# Side-chain changes in a minibinder against a HigB family toxin

The target surface covered by the binder consisted mainly of strands and loops, where isoleucines lay among lysines, an arginine and exposed backbone groups. The target was a type II toxin-antitoxin system HigB family toxin from a Candidatus Woesearchaeota archaeon, and the binder had 78 residues. All structures and outcomes here were predicted by a model, not measured.

Target sequence: MNVEELKHSLREIFGDQIIFNKQFDYHAELIKNVEDSLISWCNQVKERKIQPISKSVLKDKIVFIKKIGSSTRCIIIKIVNDEFKEIHLGDHTYYNKITKELGIKKSSNTY

Starting binder: SRARRFRRMVRRRLRTYGRMRLRRIYGGDERRIQAALNELMEGLDRNLDAQMDDPDYDEDEVYDLVLFSFNYGIDELQ

Predicted structure:
């Protein structure tokens, strides 16, 4: 599907308030061959079948992370006791940046 | 297969670790420990499925992600 169809599908899952990161469209083109895997995972996240990776350091956000495709990660951010707010697609560098900003401590090994 | 061996290793390690953590939460209440552990392991299996559905997954990355999720699940019981 094209990027706007993907965004529509994700809004159907999480709500119209969901915000996509600046680089979302670029990375969405890179994962077109595995979009079904992403959509399936997003549904499972919404249905509470996926355990979050962490809360943010301020404990106001709940974070879900999946590697999708060969080099892309999806990060979903939900506000504690509120709605899902953000979906990010990015490479390993972006993932490291966003997890650091959220205060999520990671393994000492590289990604 | 390598994937089945990796999954088995992760499940074994996290089950042992989870039981230890749950004993600190519930003391000697073995029924509550086992019930909570069963639920944590079901969640672990779903997370492993999600992270390993792409055949070029990185074992170290998957382990870190599912360990974080497993700890999240335990922390929610407190």
């Amino acid at each position: 599907m094209n990027v706007e169809e993907l965004k529509h599908s994700l809004r159907e899952i999480f709500g119209d308030q969901i915000i996509f990161n600046k680089q979302f469209d670029y990375h969405a083109e890179l994962i077109k061959n595995v979009e079904d895997s992403l959509i399936s995972w997003c549904n499972q996240v919404k249905e509470r079948k996926i355990q979050p990776i962490s809360k943010s350091v301020l404990k106001d956000k709940i974070v879900f992370i999946k590697k999708i495709g060969s080099s892309t990660r999806c990060i979903i951010i939900k506000i504690v006791n509120d709605e899902f707010k953000e979906i990010h697609l990015g490479d390993h560098t972006y993932y490291n940046k966003i997890t650091k900003e959220l205060g999520i401590k990671k393994s000492s090994n590289t990604y | 297969s390598r994937a089945r061996r990796f999954r088995r290793m992760v499940r074994r390690r996290l089950r042992t670790y989870g039981r230890m953590r749950l004993r600190r939460i519930y003391g000697g209440d073995e029924r509550r420990i086992q019930a909570a552990l069963n639920e944590l392991m079901e969640g672990l299996d779903r997370n492993l499925d999600a992270q390993m559905d792409d055949p070029d997954y990185d074992e170290d990355e998957v382990y870190d992600l599912v360990l974080f999720s497993f700890n999240y699940g335990i922390d929610e019981l407190q």

Each step modified the best design so far, and only changes predicted to improve on it were carried forward.

## Step 1: R to Y at position 46, F to N at position 68

Binder R46, in helix 2, lay against target K49 and hydrogen-bonded to its backbone, while binder F68, in helix 3, rested on target I53. Under these changes, predicted affinity held roughly steady. Y46 touched target K49 without the hydrogen bond, and N68 retained target I53 while bonding to target S107. The loss and gain may have cancelled.

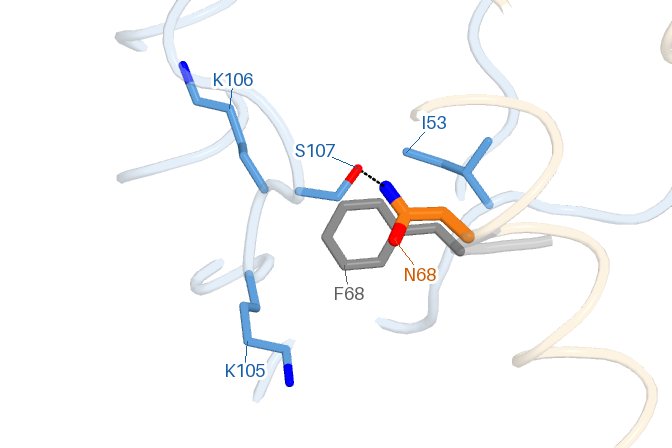
F to N at position 68, with the old side chain gray, the new one orange, and target I53, K105, K106 and S107 blue. Only one of the repeated predictions is pictured each time, with dashes for its possible hydrogen bonds; the text counts only contacts that most of the models share.

## Step 2: R to W at position 46

This change replaced only the arginine bonded to target K49. Set against the starting design, the variant was a far weaker predicted binder. It could not be placed reliably on the target. Possibly the bulky ring could not reproduce arginine's flexible reach.

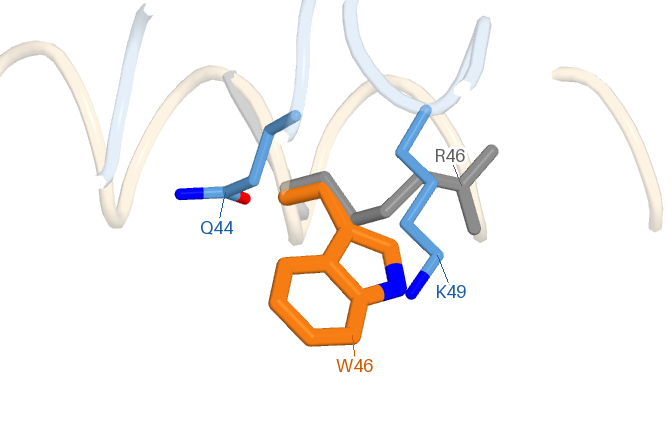
R to W at position 46, overlaid on the earlier design's pose, near target Q44 and K49.

## Step 3: F to L at position 68

Binder F68 lay on target I53. Leucine left the design a stronger predicted binder and was kept. L68 touched both I53 and I104 of the target, suggesting that a branched aliphatic chain fitted this hydrophobic patch better than a flat ring. Elsewhere, binder Y17 replaced binder E61 against target Y111.

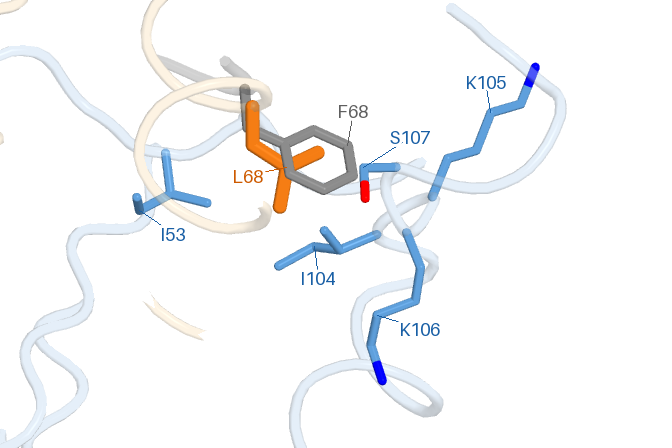
F to L at position 68, near target I53, I104 and S107.

## Step 4: E to Q at position 61, D to F at position 75

In helix 3, binder E61 formed a salt bridge with target R73, whereas binder D75 had no lasting contact. In modelled binding, the pair made the design far inferior to the best so far. No dependable bound arrangement emerged. Removing the charge opposite target R73 was a plausible cause, though F75 may have contributed.

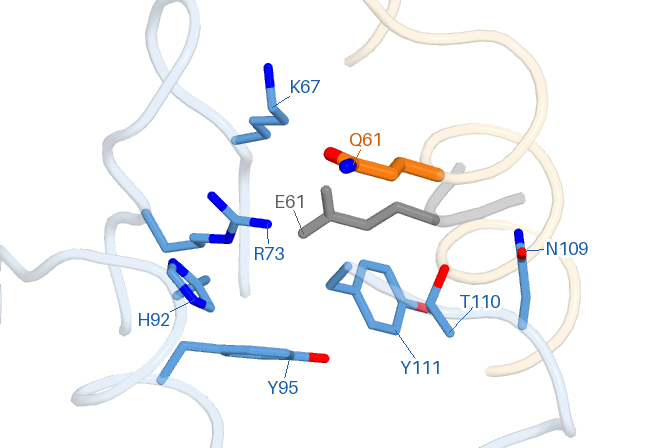
E to Q at position 61, near target K67, R73, Y95 and Y111.

## Step 5: R to Y at position 46, N to V at position 71

Binder R46 bonded to the backbone of target K49, and binder N71, in helix 3, grazed target Y111. Predicted binding deteriorated sharply. Y46 rested on target K49 without that bond, and V71 made no persistent contact. Tyrosine had been tolerated in step 1, so its effect may have depended on the accompanying change, or V71 carried its own cost.

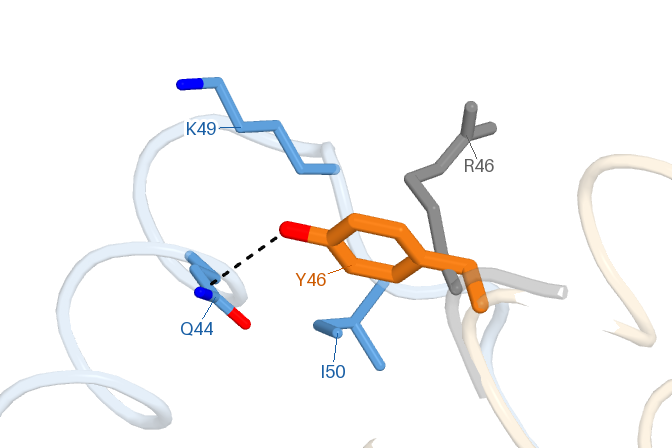
R to Y at position 46, near target Q44, K49 and I50.

## Step 6: A to L at position 50, L to I at position 65

Binder A50, in helix 2, made a backbone hydrogen bond to target K66, and binder L65, in helix 3, covered target I53 and I65. Computed binding fell far below that of the best design so far. The model found no convincing placement. Crowding at position 50 or altered branching at 65 could have been responsible.

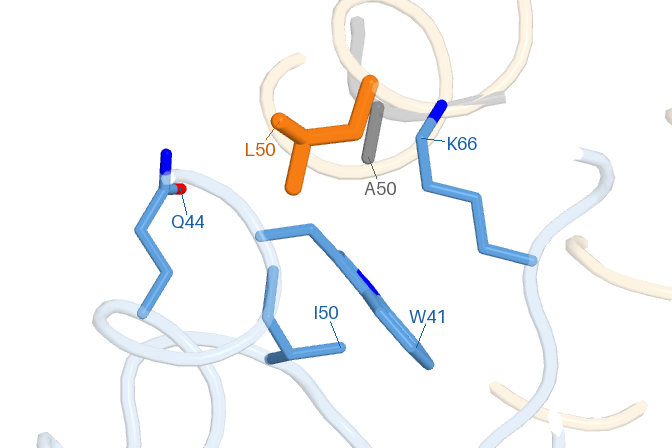
A to L at position 50, near target W41, Q44, I50 and K66.

## Step 7: L to N at position 68, Y to F at position 72

Binder L68 touched target I53 and I104, and binder Y72, in helix 3, lay along target Q51 through K55. Under these changes, expected affinity stayed about the same, so neither was kept. N68 exchanged target I104 for hydrogen bonds to target S107, and F72 preserved most of the ring's contacts. The ring probably mattered more than its hydroxyl.

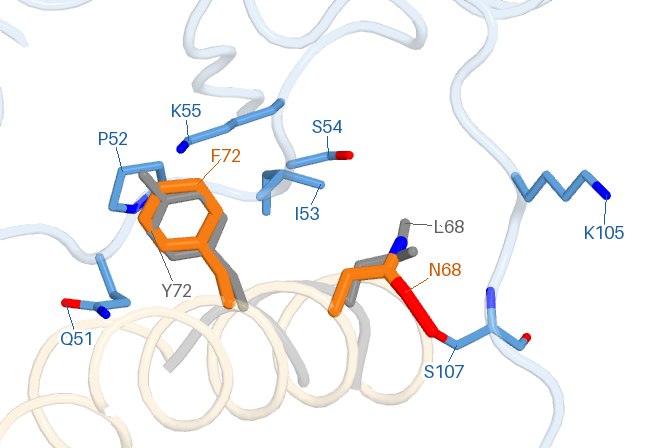
L to N at position 68 and Y to F at position 72, near target Q51 through K55 and S107.

## Step 8: Y to Q at position 57, V to A at position 66

Binder Y57, in a loop, brushed target K67, and binder V66, in helix 3, had no stable contact. Against the best design so far, the variant was a far stronger predicted binder, and both changes were kept. Neither position gained contacts, but binder E61 and V62 now lay against target K67. Helix 3 may have settled more favorably, through either change or both.

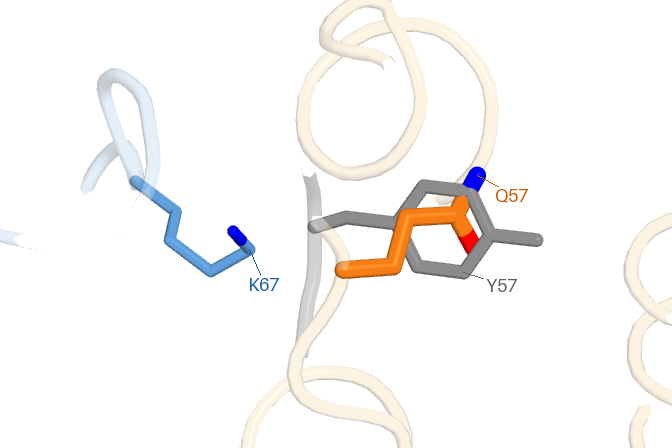
Y to Q at position 57, beside target K67.

## Step 9: L to I at position 65

Binder L65 sat on target I53 and I65. Isoleucine left the design a much weaker predicted binder. The new side chain only skimmed target I53, I65 and K67, and binder V62 lost its contact with target K67. Because the two residues are isomers, shape was the likely explanation.

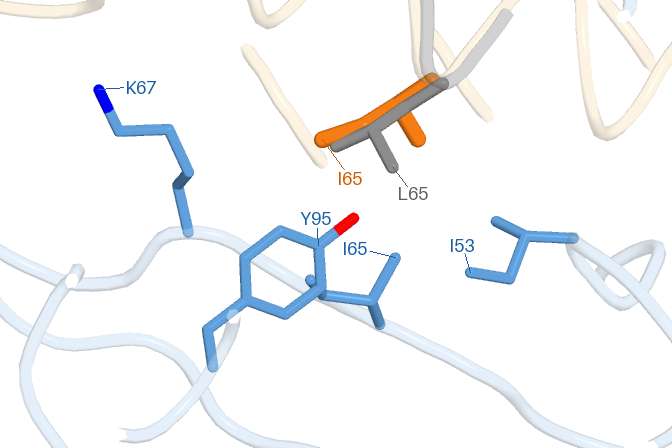
L to I at position 65, near target I53, I65, K67 and Y95.

## Step 10: R to E at position 46

Binder R46 leaned on target K49 and bonded to its backbone. Glutamate made predicted binding far inferior to that of the best design so far. E46 scarcely reached target K49, and binder E61 and V62 no longer rested on target K67. A carboxylate cannot donate a hydrogen bond, which probably outweighed any attraction to the lysine.

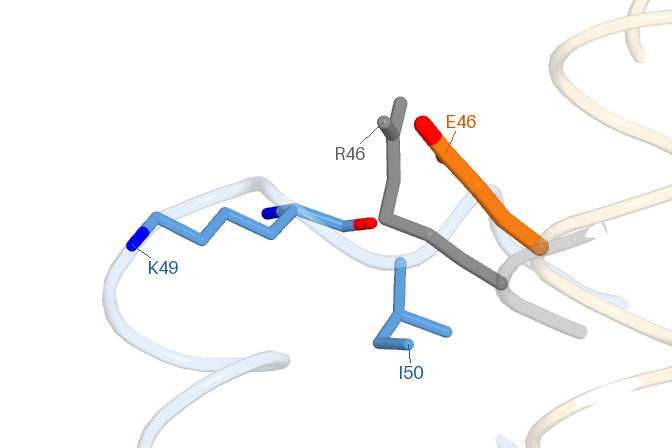
R to E at position 46, near target K49 and I50.

## Step 11: R to E at position 46, Q to W at position 51

Both original helix 2 residues bonded to the target backbone, binder R46 at K49 and binder Q51 at I65 and K67. With this pair, modelled binding deteriorated. E46 made only glancing contact, while W51 kept the bond to target I65 and lay against target I53 and K66. The decline was smaller than with E46 alone, so tryptophan's packing may have partly compensated.

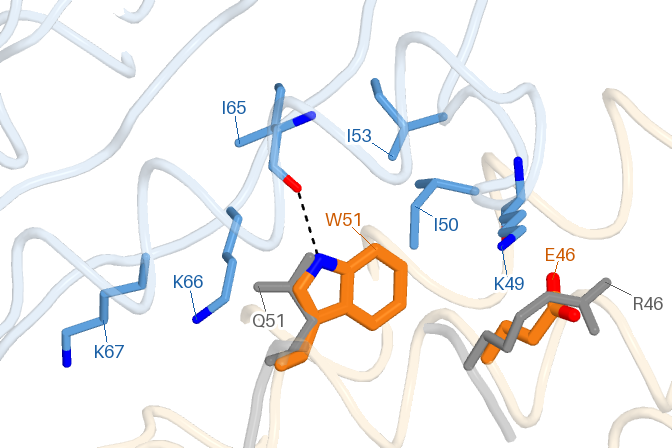
R to E at position 46 and Q to W at position 51, near target K49, I53, I65 and K66.

## Step 12: Y to E at position 72

Binder Y72 spanned target Q51, P52, S54 and K55. Predicted binding was sharply down relative to the best design so far. E72 retained only target S54, suggesting that a small charged group could not replace the ring's broad surface.

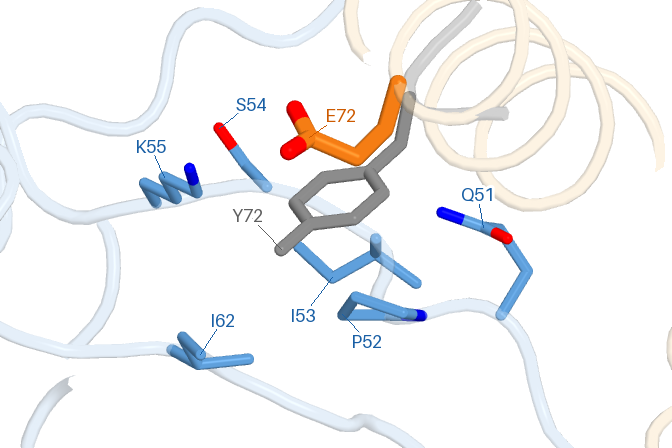
Y to E at position 72, near target Q51 through K55 and I62.

## Step 13: Y to R at position 63

Binder Y63, in helix 3, rested on target T110. Under this change, computed affinity went down. R63 only brushed target Y111, which binder L67 now contacted, and binder V62 lost target K67. The ring may have helped seat the helix against the target's C-terminal end.

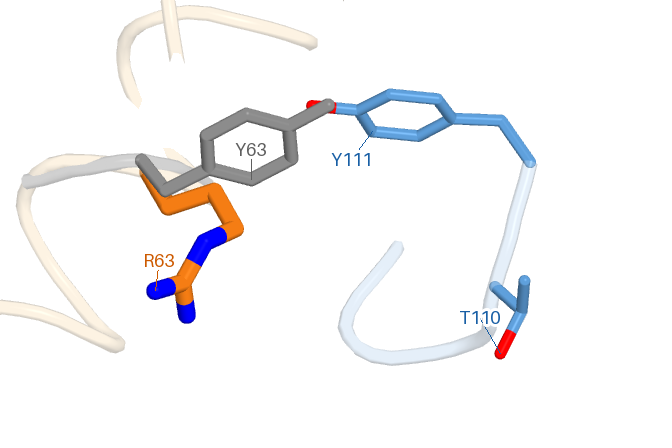
Y to R at position 63, near target T110 and Y111.

## Step 14: E to Q at position 61

Binder E61 touched target K67 and formed a salt bridge with target R73. Compared with the best design so far, the variant was predicted to bind far more weakly. Q61 kept target K67 but lost target R73. Glutamine is similar in size but neutral, which pointed to charge as the important property.

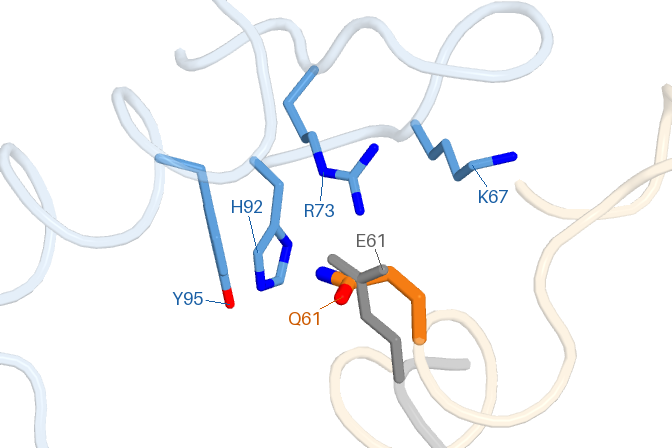
E to Q at position 61, near target K67, R73, H92 and Y95.

## Step 15: G to N at position 43, A to S at position 50

In helix 2, binder G43 had no sustained contact, and binder A50 bonded through its backbone to target K66. The changes left the design a stronger predicted binder, and both were kept. N43 touched and hydrogen-bonded to target Q51, while S50 preserved the backbone bond. The asparagine contact offered a plausible reason, although neither change was tested alone.

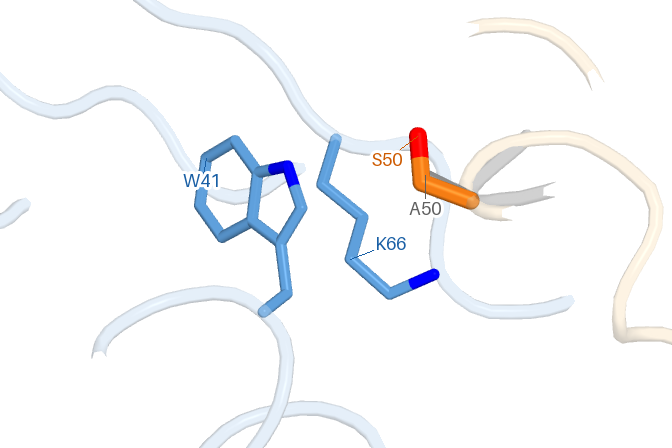
A to S at position 50, near target W41 and K66.

## Step 16: L to I at position 65, Y to T at position 72

Binder L65 covered target I53 and I65, and binder Y72 covered target P52, S54 and K55. In expected binding, the variant was far inferior to the best design so far. The isoleucine lost target I53 and gained target K67, while T72 lost target P52 but bonded to the backbone of target I53. The new contacts apparently could not replace the lost packing.

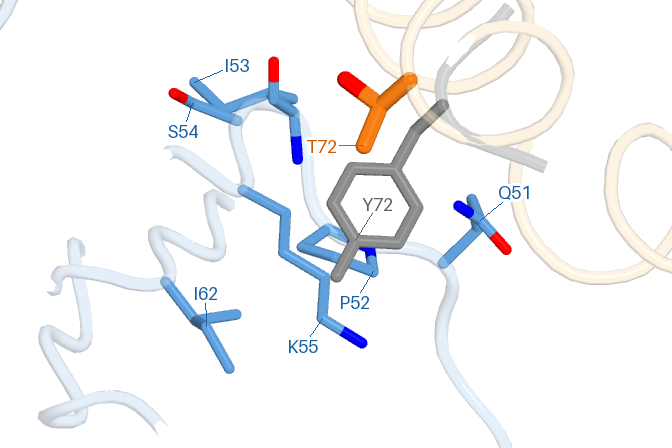
Y to T at position 72, near target Q51 through K55 and I62.

## The resulting design

The best design overall came from step 15 and carried N43, S50, Q57, A66 and L68. It was predicted to bind far better than the start, and its interface was modelled with confidence.

Final binder: SRARRFRRMVRRRLRTYGRMRLRRIYGGDERRIQAALNELMENLDRNLDSQMDDPDQDEDEVYDLALLSFNYGIDELQ

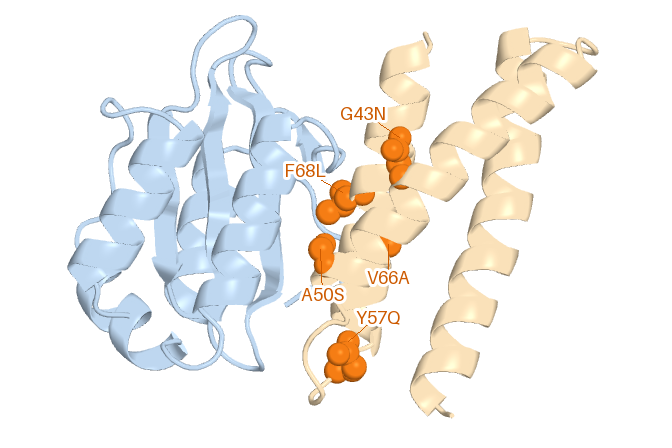
The final complex, with the target pale blue, the binder pale orange, and side chains that differ from the start as orange spheres.

## What the predictions favored

On binder helix 3, the predictions favored a negative E61 opposite target R73, leucine at 65 over target I53 and I65, and an aromatic ring at 72 along target P52 to K55. Tyrosine was preferred to arginine at 63. Leucine was preferred to phenylalanine at 68, where asparagine was also tolerated in paired changes.

On helix 2, they favored R46 bonding to the target backbone, as binder Q51 also did. N43 with S50, and Q57 with A66, were favored as pairs, the latter without new contacts of its own.

The predictions argued against isoleucine at 65, a neutral amide at 61, tryptophan at 46, and glutamate at 46 or 72. On this lysine-rich surface, they favored keeping the existing salt bridge, backbone hydrogen bonds and close-fitting side chains over adding negative charge at their expense.